# Designing a minibinder against a bacterial hexapeptide repeat protein

The target is a bacterial transferase hexapeptide repeat protein from Helicobacteraceae, or possibly one domain of it. Its binding site consists of two strands and their adjoining loops.

Target sequence: MAIFTNNDKQTIGNSGNTSIISQGTRIKGDIVSECNLHIDGSLEGSIIAKSNVVIGKSGNVNGSINAEHLVVSGKLMGNCECSIVEILPQGRIEGEVRARELIIEKTAEFVGHSITHKDNEIKHSFDKSKNIPSNTPKKVENVGDTK

Starting minibinder, 94 residues: GATLTVTPDSLELRSPSLGLRITLEREPDLIRNAARSDRRIRIRNFYADDGEPMQELTIRANGRPLRLRYAEGGEQSDEIRAFFAELAAALAAQ

The predicted pose of the binder on its target:
Amino acid sequence: MAIFTNNDKQTIGNSGNTSIISQGTRIKGDIVSECNLHIDGSLEGSIIAKSNVVIGKSGNVNGSINAEHLVVSGKLMGNCECSIVEILPQGRIEGEVRARELIIEKTAEFVGHSITHKDNEIKHSFDKSKNIPSNTPKKVENVGDTK
Amino acid sequence: GATLTVTPDSLELRSPSLGLRITLEREPDLIRNAARSDRRIRIRNFYADDGEPMQELTIRANGRPLRLRYAEGGEQSDEIRAFFAELAAALAAQ
């Protein structure tokens, strides 16, 4: 079996770069990121990310997070606004979660409020009947009688 | 055993022997959710047809999903009490 005969042509479908805050790092301030963000250290402040944020098992965030998808294995104290929030086993969120969906895995903890995400408004779509062979008004240029 | 406690501001199911505590609390505008379970819990947030903000809690018990739908910030109702009673019965049957 030819293992990796092409140089680095095997691209895993993960195209986003990831910034990693290693365990032992303590940040007091704000992070603005267009990349995925993985936090194994401590942060006191806010995170504004355009993609995914993962708080790893040793990670501890006190403040607020705005992201597309938030996954928490460590601790978040504060608020978040995301499309999807998932608390993995042994993870804990204490505060307010504004999201379309909050998933709490077994042994995970959530203490606080789940609040409707603004982008959830108006999922109502009216779809009329499908049995409509409609009576199309058809302008036919019929041959009129000559006379 | 399981204990269902009802107050004007909260509905709590506890089972220390199963390591289960599920709490739905109501503050003036919000239902506070505190959940710890040996099962996955999903909370979906959406708007009802009349525009009222709603939440749907799903938890699996006794091999099937149990679903509870309630108004965000709404008052506790007999439906919530019935749901927690059904959940308690399903967990006790295991």

The binder's strand 4 pairs with the target backbone at F110 and G112, and its strand 5 at R100, L102 and I104. Every residue numbered 99 or higher here is the target's, and the rest are the binder's. All structures and changes in binding are computed predictions, not measurements.

1. I22L changes a residue on binder strand 3 that has no lasting contact with the target. If this is the only difference from the starting design, does predicted binding stay the same? No, it increases, and this variant becomes the best design so far. L22 makes no lasting contact either, but the binder shifts and its Q55 now rests against target S114. The benefit is probably indirect, perhaps through packing within the binder.

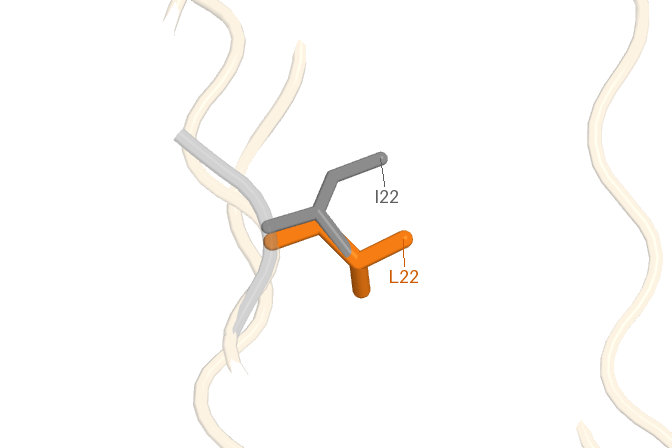
I22L, with the old side chain gray and the new one orange; target residues, otherwise blue, are too distant to appear. Here and below, any dashes link polar atoms that lie close in one sampled model; the text follows the consensus of the predictions, so the two can differ.

2. Q55Y replaces a strand 6 glutamine that lies against target S114 and hydrogen bonds to its backbone. Is binding lost? Yes, predicted binding declines sharply, so Q55 stays. The variant cannot be placed reliably on the target, leaving its contacts unknown. A rigid aromatic ring may be too bulky for this spot.

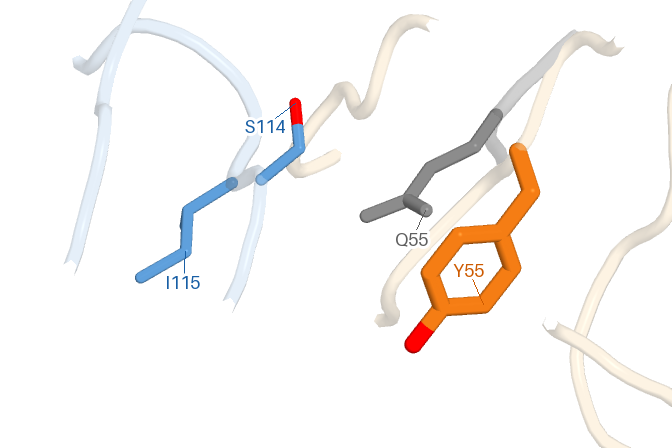
Q55Y, overlaid on the earlier pose beside target S114 and I115.

3. R67Y alters a strand 7 arginine with no consistent target contact. Does it undermine the best design so far? Yes, predicted binding weakens, and the mutation is dropped. No dependable bound arrangement emerges, and the contacts do not explain the loss.

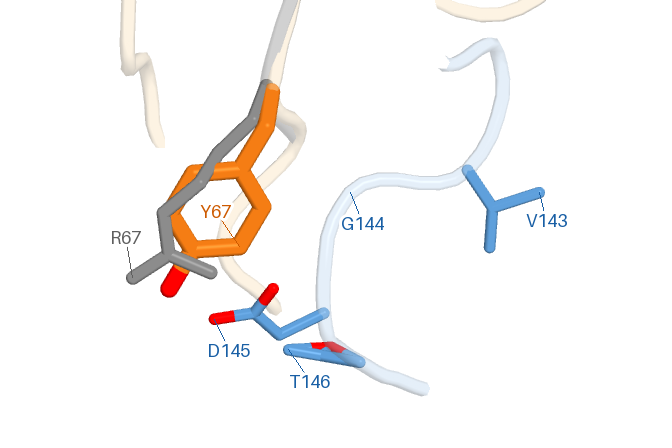
R67Y, overlaid on the earlier pose with target V143, G144, D145 and T146.

4. I43M changes a strand 5 isoleucine that meets target L102 through both side-chain packing and a backbone hydrogen bond. Is it true that this variant binds more poorly than the best design so far? Yes, far more poorly in the prediction, so I43 stays. The variant's placement is uncertain. Methionine is also hydrophobic, which suggests that isoleucine's branched shape and preference for strands matter here.

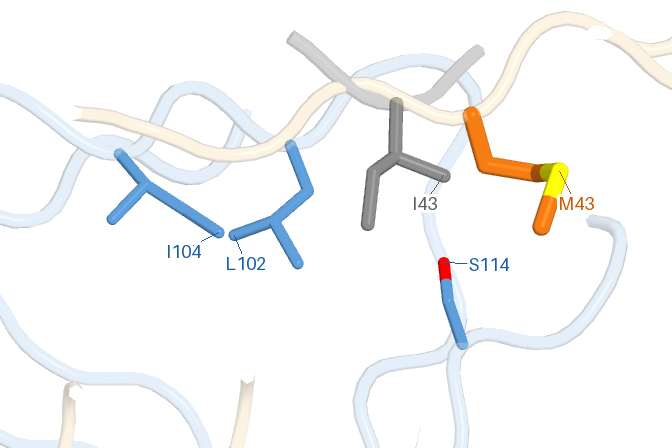
I43M, overlaid on the earlier pose near target L102, I104 and S114.

5. R69P replaces a strand 7 arginine that has no steady hold on the target. Is this variant a stronger or weaker binder than the best design so far? It is predicted to be much weaker and is set aside. It has no reliable position on the target. Proline lacks a backbone amide hydrogen and may disrupt the binder's sheet at this point.

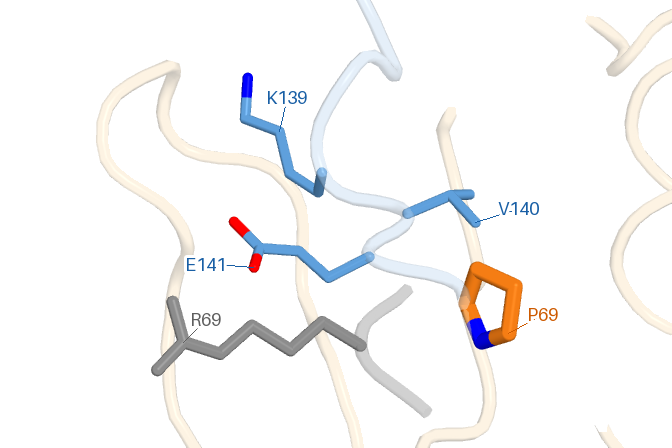
R69P, overlaid on the earlier pose with target K139, V140 and E141.

6. N33L changes a strand 4 asparagine that sits against target F110 and shares a backbone hydrogen bond with G112. What is the predicted consequence for binding? Improvement. The gain is large, and N33L joins I22L in the best design so far. The binder shifts, while L33 keeps the same partners. Leucine probably offers the phenylalanine ring a better nonpolar surface than a polar amide does.

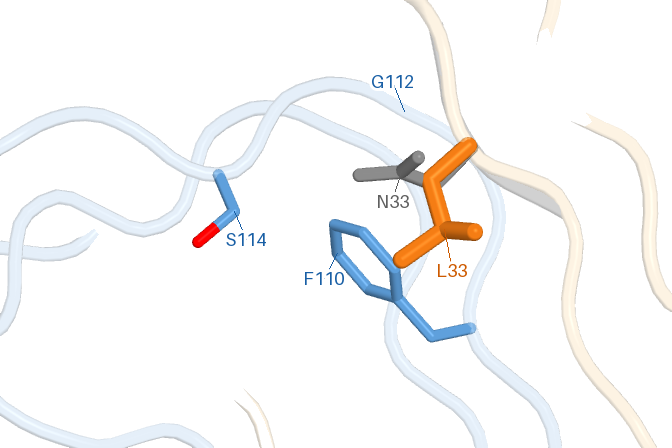
N33L beside target F110, G112 and S114.

7. D38E lengthens a binder loop residue that only grazes target K106 and T107. With this as the sole difference from the best design so far, is predicted binding unchanged? No, it decreases, so D38 stays. E38 brushes the same residues and carries the same charge, so the contacts offer no explanation. The shorter aspartate may suit the turn better.

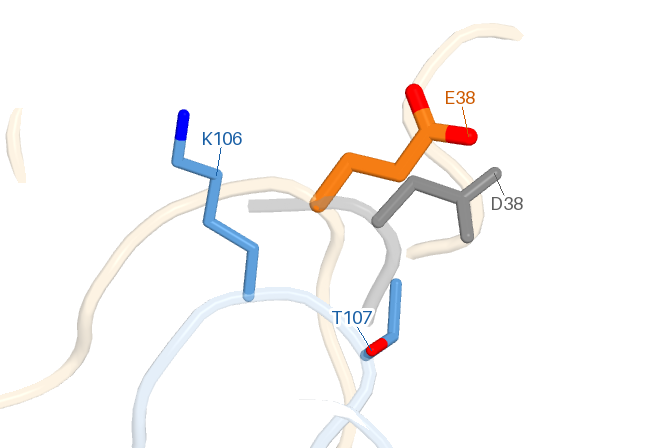
D38E next to target K106 and T107.

8. S37N changes a loop serine whose backbone hydrogen bonds to that of target T107. Does it cost any binding? Yes, predicted binding falls steeply, and S37 is retained. N37 preserves the backbone bond, and binder R40 even gains packing against target E105. The contacts do not account for the drop, though this turn may need a very small side chain.

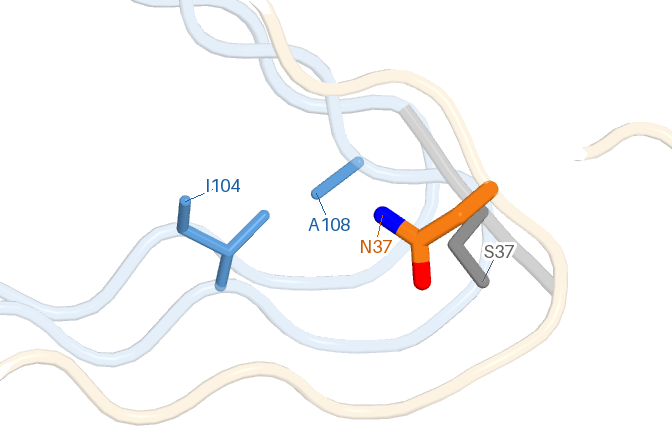
S37N with target I104 and A108.

9. L33R replaces the strand 4 leucine that touches target F110 and pairs with the backbone of G112. Does it undercut what the best design so far does well? Yes, predicted binding suffers badly, so L33 stays. R33 has no lasting target contact, and the binder moves. Its R40 gains packing with target E105, but its E27 and L30 lose their contacts with H113, and R32 comes away from G112. A long, charged side chain seems ill suited to the nonpolar surface of F110.

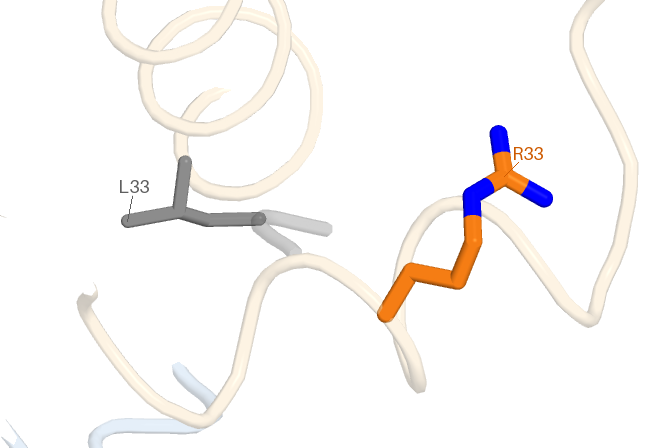
L33R, with no target residue near enough to be drawn.

10. R39F changes a loop arginine that lightly brushes target I104, E105 and K106. Would a colleague be justified in expecting poorer binding? Yes, computed binding is far poorer, and the mutation is discarded. F39 only skims E105 and K106. As the binder shifts, its I43 meets target S114 and its Y47 meets H124, but E27 loses its hydrogen bond to H113, R32 leaves G112, and L33 leaves F110. An aromatic ring beside charged residues may favor a placement that loosens strand 4.

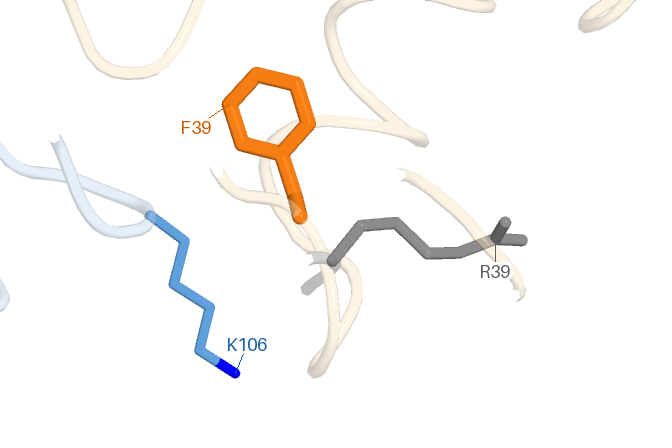
R39F beside target K106.

11. Q55M replaces the strand 6 glutamine that touches target S114 and bonds to its backbone. Is the variant stronger or weaker than the best design so far? Neither, its predicted binding is about on par, and Q55 stays. M55 hardly reaches S114, but binder N45 now bonds to that residue's backbone in place of A99's. Binder L30 and E72 also gain packing on target I115 and T116, respectively. The glutamine's hydrogen bond thus seems dispensable, and the earlier trouble with tyrosine more likely reflects bulk.

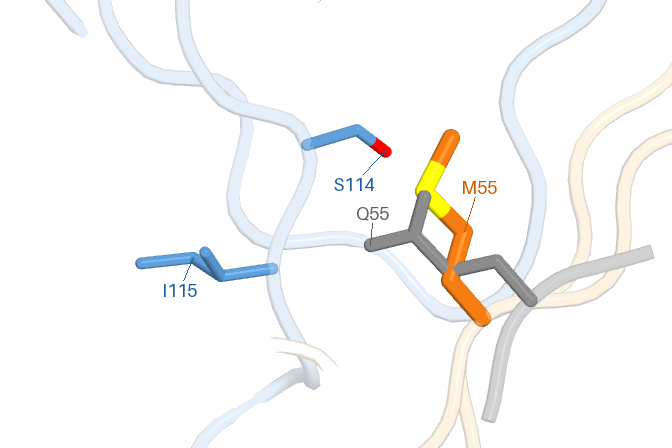
Q55M near target S114 and I115.

12. A71P changes a strand 7 alanine with no regular target contact. What verdict describes the predicted effect on binding? Improvement. A71P joins I22L and N33L in the best design so far. P71 has no regular contact either, so the interface does not explain the gain. Unlike position 69, it lies at the very end of the strand, where proline may steady the loop that presents binder E72 to target I115 and T116.

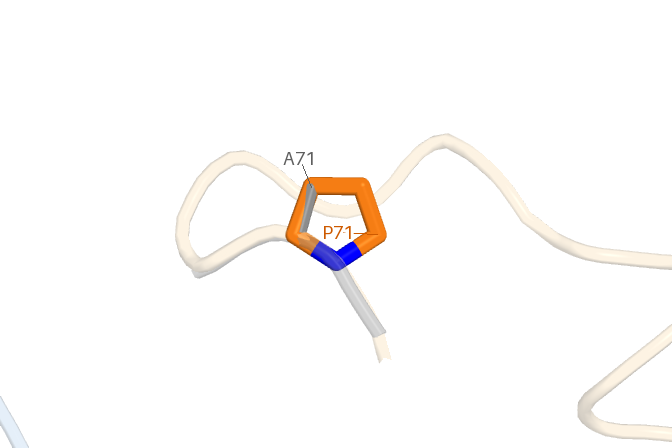
A71P, with no target residue close enough to show.

13. I43K replaces the strand 5 isoleucine that lies against target L102 and pairs with its backbone. If nothing else changes, does predicted binding hold level? No, it decreases greatly, and I43 is kept. No trustworthy bound structure emerges. A charge beside L102 is probably costly, and since methionine also fares badly, long, unbranched side chains may fit poorly here.

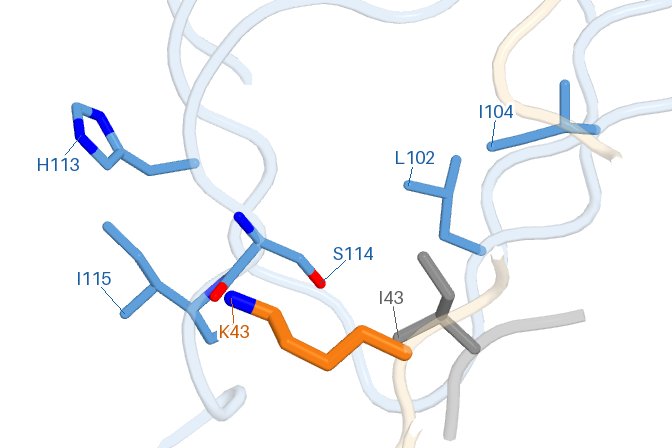
I43K, overlaid on the earlier pose among target L102, I104, H113, S114 and I115.

14. N45D changes a strand 5 asparagine that hydrogen bonds to target S114 and to the backbones of A99, R100 and I115, while nestling against I115 and T116. Is binding lost? Yes, modelled binding declines sharply, so N45 stays. D45 keeps the R100 backbone bond and touches R100 and T116, but its other hydrogen bonds now go to target N120 and the backbone of H117. Binder A34 gains contact with target V111, and Q55 switches from the backbone of S114 to its side chain. Aspartate's side chain cannot donate hydrogen bonds as the amide does, which likely unravels the original network.

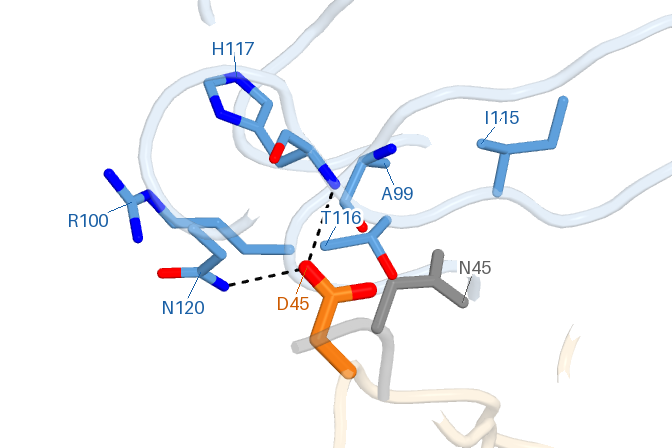
N45D among target A99, R100, I115, T116, H117 and N120.

15. A35F enlarges a strand 4 alanine that pairs with the backbone of target F110. Does it undermine the best design so far? No, it keeps pace in predicted binding, though it is not carried forward. F35 retains the backbone bond and adds packing against target I104 as the binder shifts. There appears to be room for a ring, but the adjustment may offset the added contact.

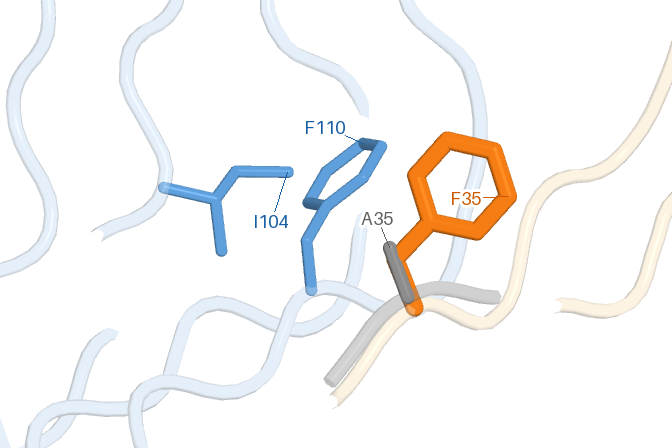
A35F with target I104 and F110.

16. R32N shortens a strand 4 arginine that rests on target G112. Is it fair to suspect that this variant binds more poorly? Yes, it is predicted to bind far more poorly, and R32 remains. N32 hydrogen bonds to the backbone of G112 and touches H113, so the contacts alone do not explain the loss. Arginine's reach, charge or greater preference for strands may matter more than the new bond.

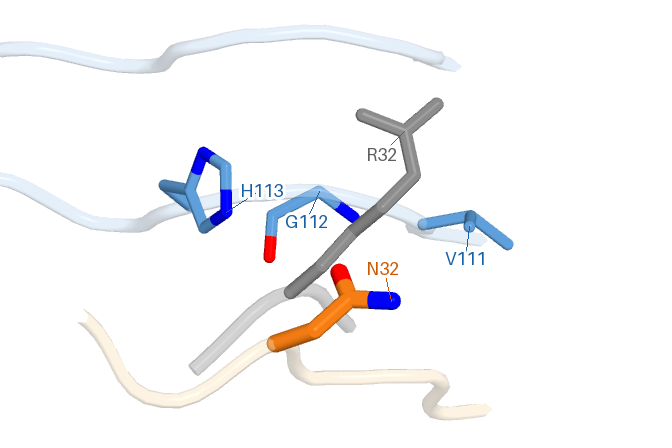
R32N beside target V111, G112 and H113.

17. Y47R replaces a strand 5 tyrosine that leans on target T116. Is the result a stronger or weaker binder? Much weaker, according to the prediction, so Y47 stays. R47 gives up that packing and forms a salt bridge with target D119. The charge pair is probably exposed to water and a poor substitute for the ring's broad contact.

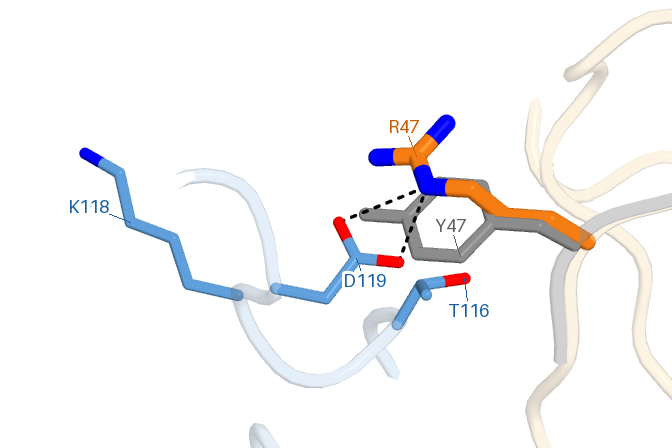
Y47R near target T116, K118 and D119.

18. L33Y changes the strand 4 leucine that sits against target F110 and bonds to the backbone of G112. What happens to predicted binding? Decline. L33 is retained. Y33 keeps those contacts and also reaches target S114, while binder Q55 loses its packing there. The larger ring may crowd its neighbor. Taken with asparagine and arginine, this suggests that a medium-sized nonpolar side chain fits best.

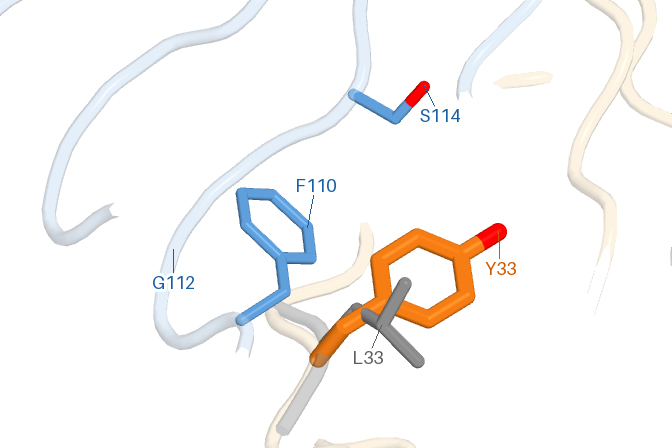
L33Y with target F110, G112 and S114.

The best design overall carries I22L, N33L and A71P. It is predicted to bind far better than the starting design, and its interface is modelled with confidence.

Final sequence: GATLTVTPDSLELRSPSLGLRLTLEREPDLIRLAARSDRRIRIRNFYADDGEPMQELTIRANGRPLRLRYPEGGEQSDEIRAFFAELAAALAAQ

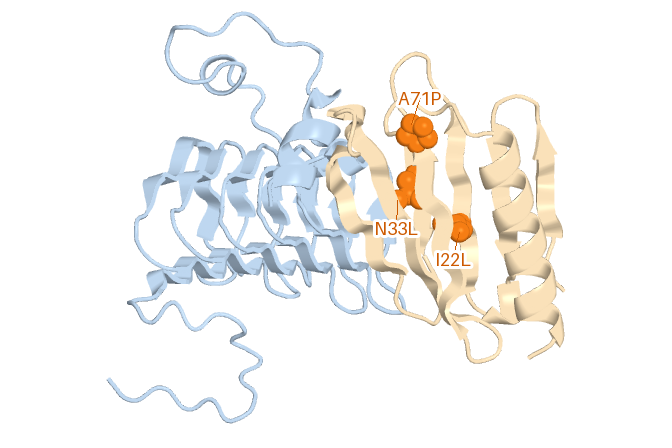
The final complex, with the target pale blue, the binder pale orange, and the I22L, N33L and A71P side chains as orange spheres.

Against this target, the predictions favor backbone pairing with both strands and the loop between them, through binder positions 33, 35, 37, 41, 43 and 45. Aliphatic side chains cover the nonpolar patch, with binder L33 on target F110, I41 on I104 and I43 on L102. Beside it, the predictions favor an amide at 45 for hydrogen bonding and tyrosine at 47 against target T116, while arginine is preferred at 32 and 39. Binder R21 and R36 form salt bridges with target E109, R40 with E105 and R42 with E101, although no variant tests these pairs or I41.

Away from the interface, the predictions favor leucine at 22 and proline at 71, and at the interface they tolerate phenylalanine at 35 and methionine at 55. They argue against charge or a bulky ring at 33, long unbranched chains at 43, an acid at 45, larger residues at 37 and 38, aromatic rings at 39, 55 and 67, and proline at 69. Trading packing for a new polar contact, as at 32 and 47, is also disfavored.